Mutating a nanobody against ribosomal protein uL14

The target was the eukaryotic large ribosomal subunit protein uL14: MKRGRAGKMCKLRMAMGLNVCSLMNCADNSGAKNLYIIAVIGIGGRLNKLPKASPGDMVLCSVKKGKPELRKKVLKGVVVRQKKAWRRREGVFVYFEDNAGVIVNDKGEMKGSAIQGPVAKECAELWPKIASCAPAIC

The starting nanobody, numbered sequentially along its chain, was: QVKLEESGGGLVQAGGSLRLSCAASGSLSSYLLFGWFRQAPGKEREFVADISTANGITYYADSVKGRFTIYRDNYKNTVYLQMNSLKPEDTAVYYCNAISRRDLEQYWGQGTQVTVSS

Here is the predicted structure of the unmutated complex.
Amino acid sequence: MKRGRAGKMCKLRMAMGLNVCSLMNCADNSGAKNLYIIAVIGIGGRLNKLPKASPGDMVLCSVKKGKPELRKKVLKGVVVRQKKAWRRREGVFVYFEDNAGVIVNDKGEMKGSAIQGPVAKECAELWPKIASCAPAIC
Amino acid sequence: QVKLEESGGGLVQAGGSLRLSCAASGSLSSYLLFGWFRQAPGKEREFVADISTANGITYYADSVKGRFTIYRDNYKNTVYLQMNSLKPEDTAVYYCNAISRRDLEQYWGQGTQVTVSS
């Protein structure tokens, strides 16, 4: 059962393609080039015990390349794409060419105004503000 | 309460070496990430290096790659920055930074002065 941000969302199980301590591209136009994943934040803001993330997960991250003001602080991001294939309900496997995320505030509102490239459906279903900035949802 | 205490700064000639220490309150496993930042007079604070407590992966600013090494000692609850081949442009106050696992907040030490003479 899936709900919008008004109710408590329950993210469905999927193959997780991003490890804690790995880099992903920053897909927004905030000025960050990449995002380093420090921790995976569970729904409700609690630290996720698993050291992996997938599209739709919120992460605590830092910028390793990009504008100096972004590199000075720890930020929150949401994963929008992963390279690791995962199975969807229809039985098809889906994957993207890269691992990517976008910078958000605590409410899931993007720091940038636009997303470069597609956003995974799983992410868009959880994050309406991200979905509205996506040029494509796959 | 998180407490970070830096030590090891000082005056050194160009080409020399120093090792900075950051002693953390409690176990290093209480933290997600340790980092070193530096601030030269009249400049903004800049990233130097960090290390993840989960798997020990490190990252370095381009200006220090190959010269500086960040590492940890879980027994002593201390993170180190080994600085080799020091240059006058490395002169700065060096700050230890940590991210607490409990509250996901950043914490800073008081800083230690590093001065590299020509």

All structures, and every judgment of whether a mutation strengthened, weakened or maintained binding, came from computation rather than measurement.

Step 1. With arginine in place of Ala54 and lysine in place of Ile57, both in CDR2, computed binding went up. Ala54 had only grazed the target's Cys21, whereas the longer arginine reached its Pro51. Lys57 lay against Cys21 as isoleucine had, and added a hydrogen bond to that residue's backbone. These gains may have outweighed a lost contact between the binder's Leu104 and the target's Leu60, though neither mutation could be credited alone. The pair entered the baseline.

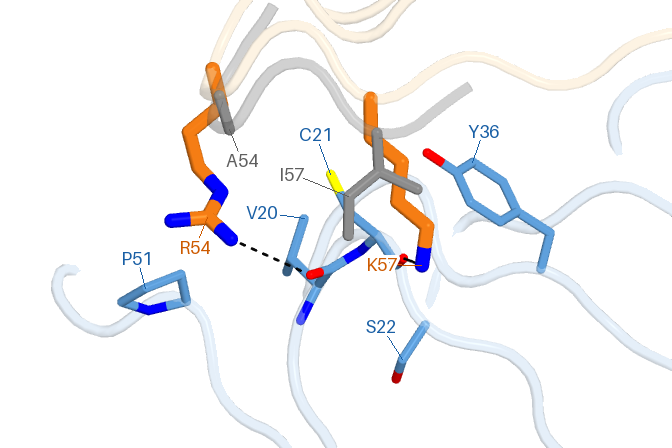
Arginine in place of Ala54 and lysine in place of Ile57 near Cys21 and Pro51, with old side chains gray, new ones orange and target residues blue. Only one of the repeated predictions is pictured each time, with dashes for its possible hydrogen bonds; the description keeps to bonds found in a majority of the models.

Step 2. Lysine in place of Leu33 in CDR1, together with alanine in place of Arg54, gave a far lower predicted affinity. No reliable bound arrangement emerged, so only the old contacts could be read: Leu33 had rested on the target's Ile38, and Arg54 on its Pro51. Placing a charge against a hydrophobic strand residue could be costly, but this step did not separate the two mutations. Both were discarded.

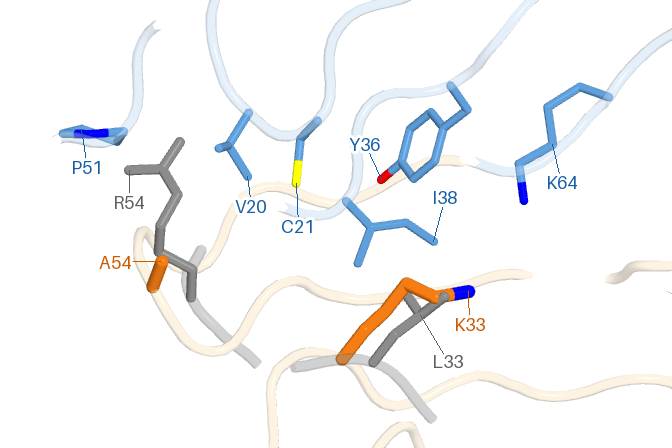
Lysine in place of Leu33 and alanine in place of Arg54, with target residues including Ile38 and Pro51.

Step 3. Leucine in place of Tyr59 in CDR2 was computed to be unfavorable. The tyrosine had spanned the target's Leu23, Tyr36 and Lys64, while leucine reached only the last two. A broad ring probably suited the neighboring aromatic group and the lysine's hydrocarbon stem better than a small branched side chain did. Tyr59 stayed.

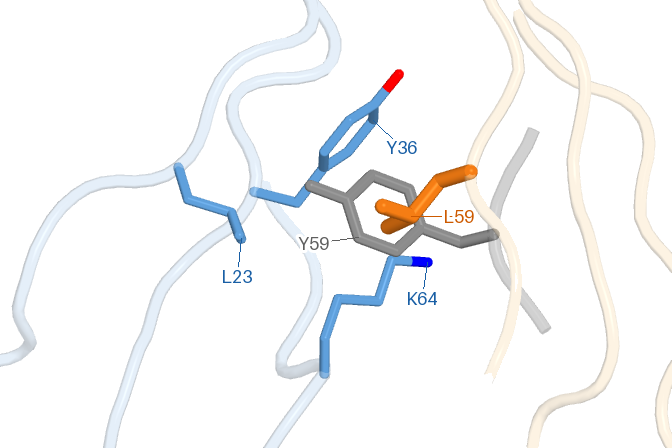
Leucine in place of Tyr59, beside the target's Leu23, Tyr36 and Lys64.

Step 4. Computed binding went down with serine in place of Lys57, leucine in place of Tyr59 and, in CDR3, leucine in place of Gln106. Ser57 still touched the target's Cys21 but lacked the backbone hydrogen bond, and Leu106 met its Val74 as glutamine had. Leu59 this time retained all three of the tyrosine's partners. The binder's Leu33 even gained the target's Tyr36, while Arg54 gained Val20 and a hydrogen bond to the Leu50 backbone. More contacts evidently did not ensure a better fit, and the baseline stood.

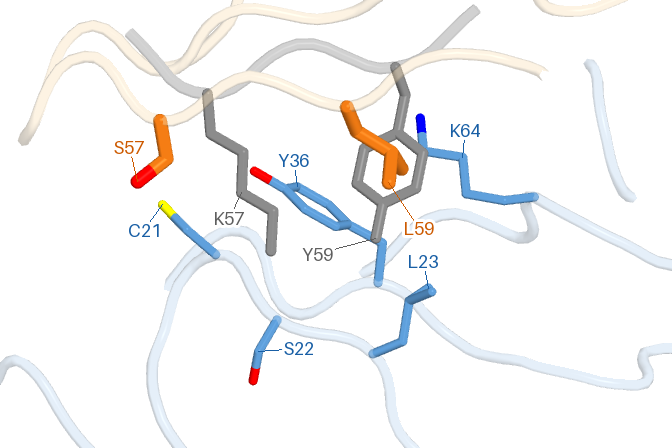
Serine in place of Lys57 and leucine in place of Tyr59, with the target's Cys21, Leu23, Tyr36 and Lys64.

Step 5. Glutamate in place of Asp50 in CDR2 lowered the predicted affinity. Both acids formed a salt bridge with the target's Lys64, but the binder's Tyr59 lost its contact with Leu23 on the target. The extra methylene may have disturbed the arrangement around the lysine that positions 50 and 59 shared, suggesting that length mattered as well as charge. Aspartate was retained.

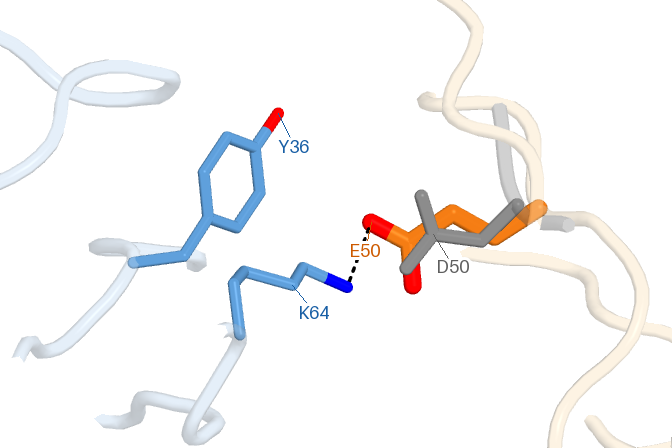
Glutamate in place of Asp50, near the target's Tyr36 and Lys64.

Step 6. Valine in place of Ile99 in CDR3 sent computed binding sharply up. Isoleucine had pressed against the target's Val74, whereas valine only brushed Val74 and Leu60. The gains appeared nearby: the binder's Leu104 recovered Leu60, and its Gln106 acquired a contact with the target's Lys73 and a hydrogen bond to the Val74 backbone. Removing one methyl group probably let the rest of CDR3 settle closer. Val99 was carried forward.

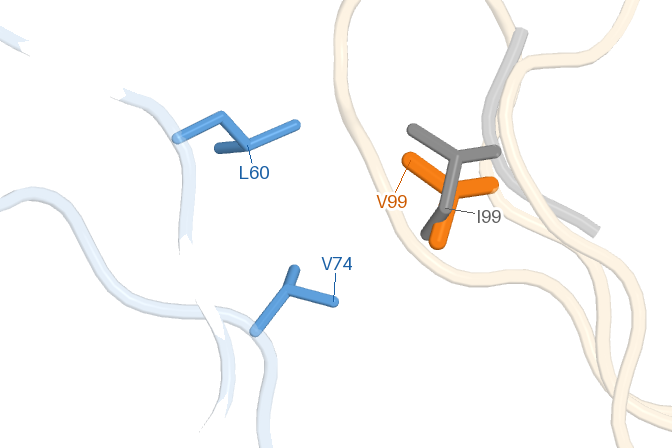
Valine in place of Ile99, with the target's Leu60 and Val74.

Step 7. Predicted affinity was higher with histidine in place of Ser52 in CDR2. Serine had scarcely reached the target's Cys21 and Tyr36. Histidine lay against Val20, Cys21 and Ile38 and hydrogen bonded to the Ile38 backbone, its ring apparently both filling space and supplying a partner for a polar main-chain group. The binder's Phe37 lost its packing on the target's Lys72, as did Asn55 on Cys21, but His52 joined the baseline.

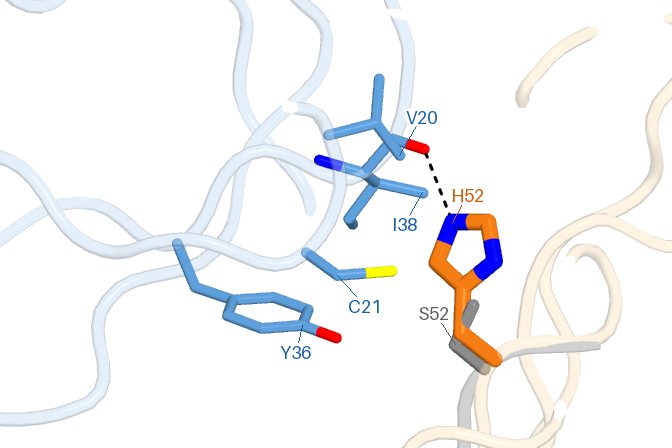
Histidine in place of Ser52, among the target's Val20, Cys21, Tyr36 and Ile38.

Step 8. Lysine in place of Glu105 in CDR3 left computed binding essentially unchanged. Neither side chain made a persistent contact with the target, which probably explained why even a charge reversal mattered so little. The baseline kept Glu105.

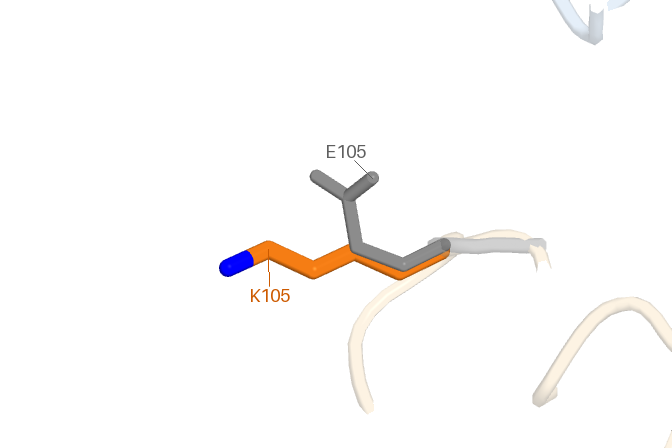
Lysine in place of Glu105, with no target residue close enough to be drawn.

Step 9. Alanine in place of Asn55 in CDR2 and tyrosine in place of Leu104 in CDR3 were together computed to be neutral. Position 55 traded a glancing touch on the target's Cys21 for packing on Leu50. Tyr104 kept the target's Ile41 and Leu60 but not Leu47. Elsewhere, the binder's Val99 gained Val74, while its Leu32 lost Leu47 and its Arg54 lost Pro51. Gains and losses may have cancelled, and neither mutation was adopted here.

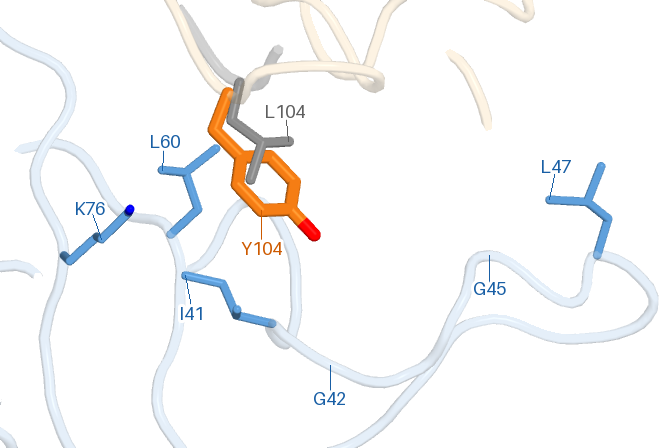
Tyrosine in place of Leu104, with target residues including Ile41, Leu47 and Leu60.

Step 10. Putting serine in place of His52 and valine in place of Asn55 made the predicted affinity much lower. Serine gave up the packing on the target's Val20, Cys21 and Ile38, along with the backbone hydrogen bond, and merely skimmed Cys21 and Tyr36. Val55 sat more firmly on Cys21 than asparagine had. Given step 7, losing histidine was probably a substantial part of the cost, although valine may have contributed. The pair was dropped.

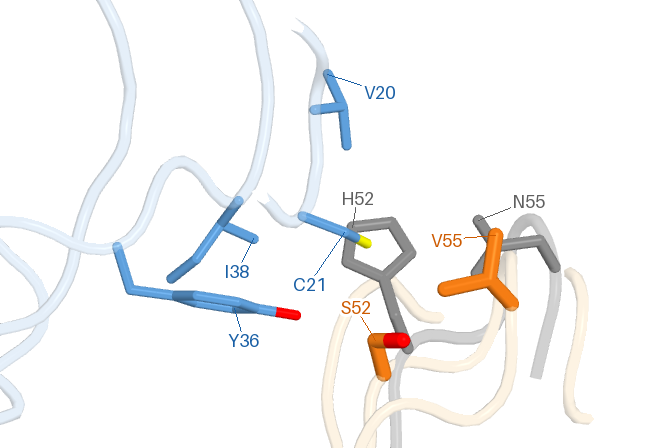
Serine in place of His52 and valine in place of Asn55, near the target's Val20, Cys21, Tyr36 and Ile38.

Step 11. Alanine in place of Arg54, this time alone, made no appreciable difference to computed binding. The contact with the target's Pro51 disappeared and nothing steady replaced it, so it seemed to have been worth little. In hindsight, this pointed toward Lys57 for the gain in step 1 and Lys33 for the loss in step 2, although the baseline had since changed. Arg54 remained.

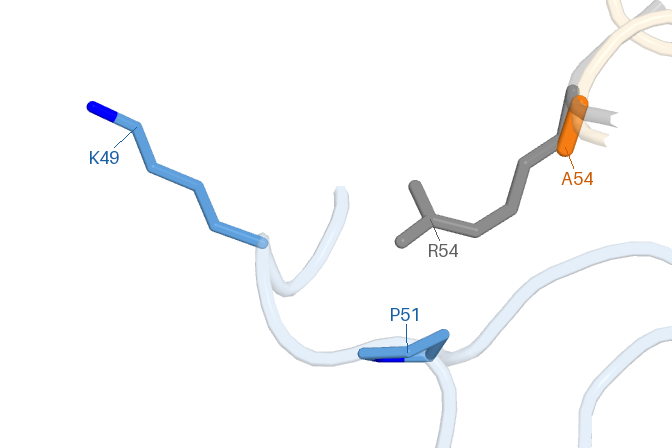
Alanine in place of Arg54, with the target's Lys49 and Pro51.

Step 12. The combination of glutamine in place of Leu33, valine in place of Thr53 and alanine in place of Asn55 was computed to be favorable. In CDR1, Gln33 preserved the packing on the target's Ile38, so an uncharged polar residue could be accommodated there. In CDR2, position 53 had no lasting target contact before or after, and Ala55 again moved onto the target's Leu50. As in step 9, the binder's Leu32 lost Leu47 and its Arg54 lost Pro51. The contacts neither clearly explained the gain nor singled out a mutation, and all three entered the baseline.

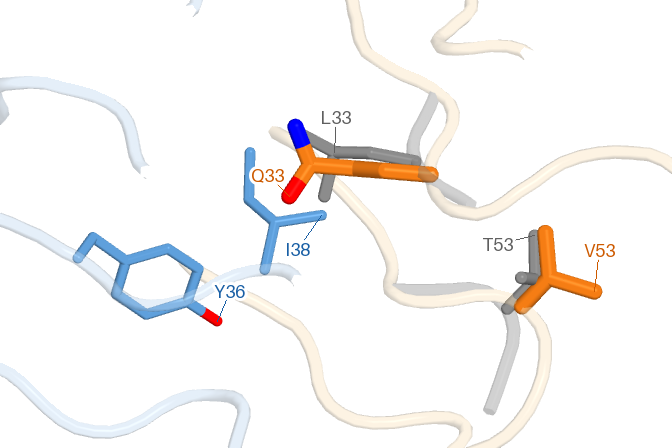
Glutamine in place of Leu33 and valine in place of Thr53, with the target's Tyr36 and Ile38.

Step 13. Computed binding fell with aspartate in place of Tyr59. Aspartate formed a salt bridge with the target's Lys64 but surrendered the ring's packing on both Tyr36 and Lys64, and a new contact between the binder's Val99 and the target's Val74 did not compensate. Together with the leucine result, this suggested that position 59 was valuable for its broad aromatic surface, particularly as the binder's Asp50 already supplied a countercharge. Tyrosine was kept.

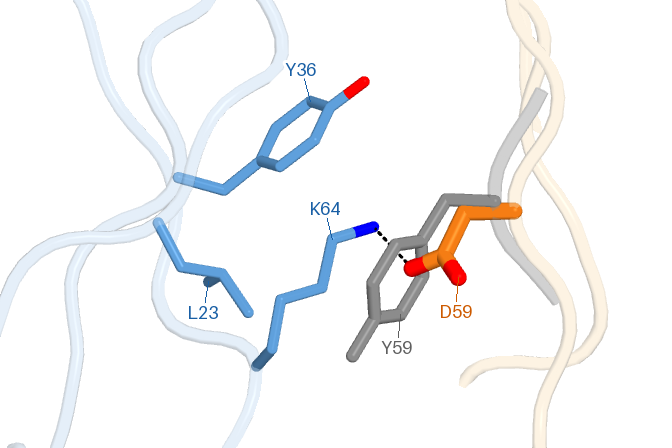
Aspartate in place of Tyr59, beside the target's Leu23, Tyr36 and Lys64.

Step 14. Predicted affinity held about level with methionine in place of Lys57. In this baseline the lysine packed on the target's Cys21 without its earlier hydrogen bond, and methionine did likewise, while the binder's Phe37 regained the target's Lys72. A long, flexible side chain seemed sufficient here, with or without charge. Lys57 stayed.

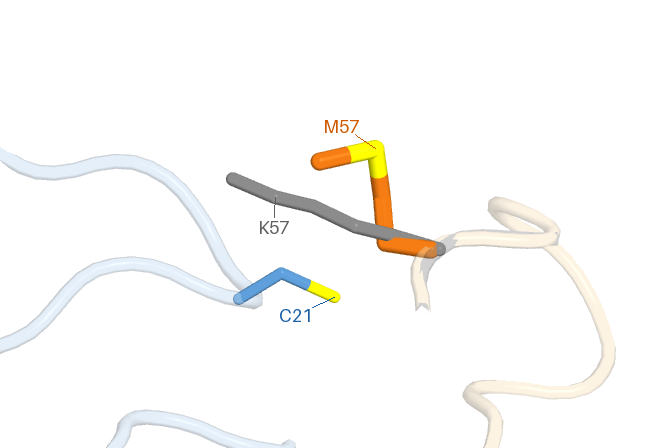
Methionine in place of Lys57, next to the target's Cys21.

Step 15. Tyrosine in place of Leu32 in CDR1 moved computed binding neither clearly up nor down. The ring kept leucine's contacts with the target's Ile38 and Ala39 and extended to Leu60, and the binder's Val99 picked up Val74. There was apparently room for a larger residue, but the added contacts brought no evident benefit, and the baseline retained leucine.

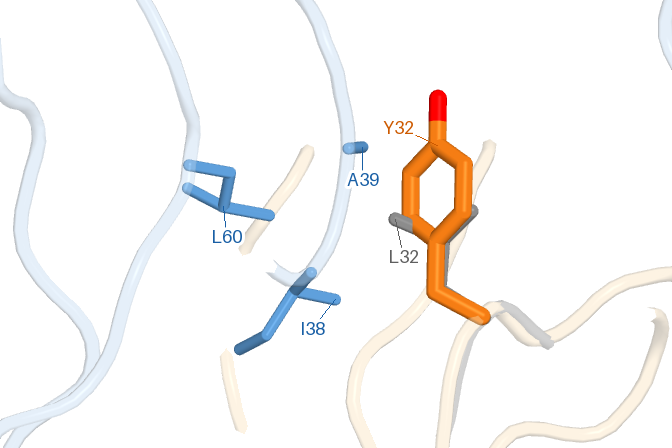
Tyrosine in place of Leu32, with the target's Ile38, Ala39 and Leu60.

Step 16. Methionine in place of Asp50, asparagine in place of Arg54 and arginine in place of Leu104 were jointly computed to be strongly unfavorable. The complex could not be modelled with confidence. In the baseline, Asp50 paired with the target's Lys64, and Leu104 covered its Ile41 and Leu60. Arg54 by now rested on the target's Leu50 and hydrogen bonded to the backbones of Arg46 and Lys49. Removing a salt bridge, shortening that reach and bringing charge to a hydrophobic patch were all plausible costs that could not be disentangled. None of the mutations was kept.

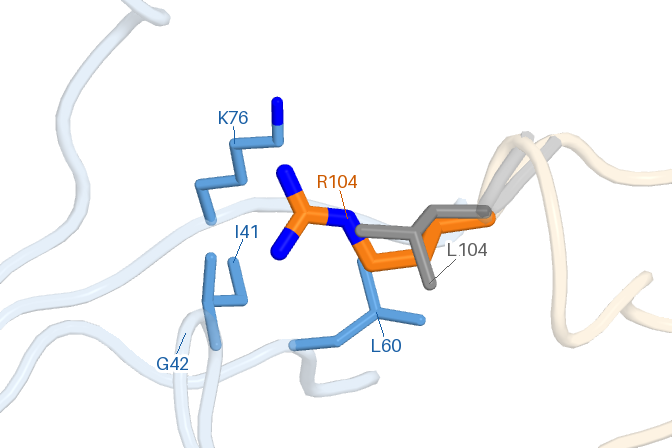
Arginine in place of Leu104, with the variant overlaid on the earlier design's pose near the target's Ile41, Leu60 and Lys76.

Step 17. With leucine in place of His52, predicted affinity was lower. Leucine retained the target's Val20, Cys21 and Ile38 and added Tyr36, but its side chain could not hydrogen bond to the Ile38 backbone. Since both serine and leucine fell short, histidine's advantage probably lay in combining a flat ring with that polar interaction. His52 was retained.

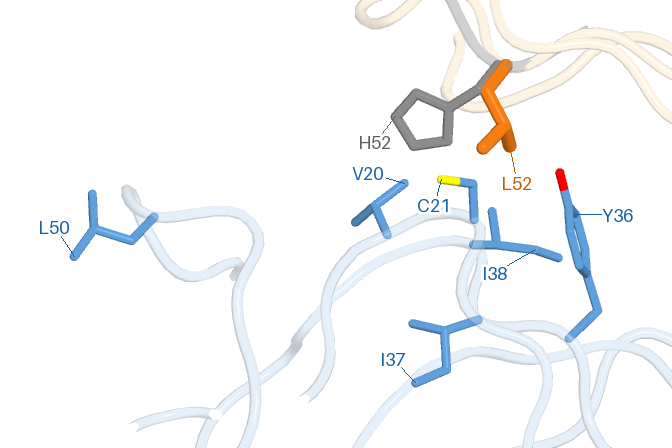
Leucine in place of His52, among target residues including Val20, Cys21, Tyr36 and Ile38.

The best design overall was the baseline from step 12, carrying Gln33, His52, Val53, Arg54, Ala55, Lys57 and Val99. Its interface was modelled with confidence, and its predicted affinity was far higher than that of the starting nanobody.

Its sequence was: QVKLEESGGGLVQAGGSLRLSCAASGSLSSYLQFGWFRQAPGKEREFVADIHVRAGKTYYADSVKGRFTIYRDNYKNTVYLQMNSLKPEDTAVYYCNAVSRRDLEQYWGQGTQVTVSS

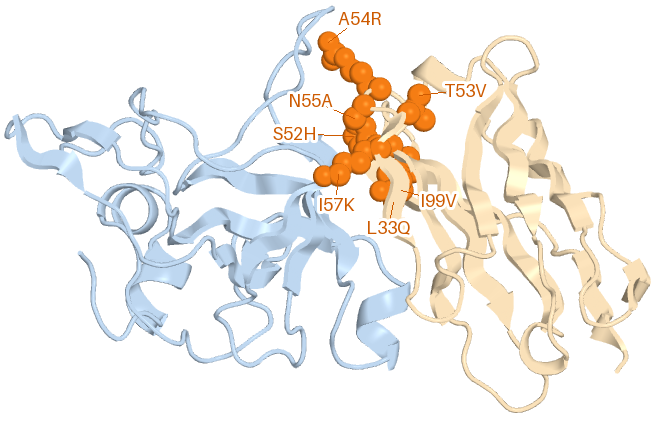
The whole final complex, with the target pale blue, the binder pale orange and side chains that differ from the start as orange spheres.

The predictions favored a binder that covered the target's hydrophobic strand residues and placed polar groups precisely around them. In CDR2, that meant histidine at 52 to pack and bond to the target's Ile38 backbone, a short acid at 50 for Lys64, and tyrosine at 59 across Tyr36 and Lys64. In CDR3, a compact valine at 99 appeared to let Leu104 cover the target's Ile41 and Leu60 and let Gln106 reach the stretch from Lys72 to Val74. The binder's framework Glu44 also formed a salt bridge with Lys72, though its contribution was never tested.

Other binder positions looked more permissive: 32 accepted leucine or tyrosine, 33 leucine or glutamine, 57 lysine or methionine, and 105 either charge. The predictions argued against lengthening Asp50, replacing the rings at 52 and 59 with the nonaromatic residues tried, or restoring isoleucine at 99. More tentatively, since those mutations came in combinations, they argued against positive charges at 33 and 104, where the binder faced hydrophobic target surface.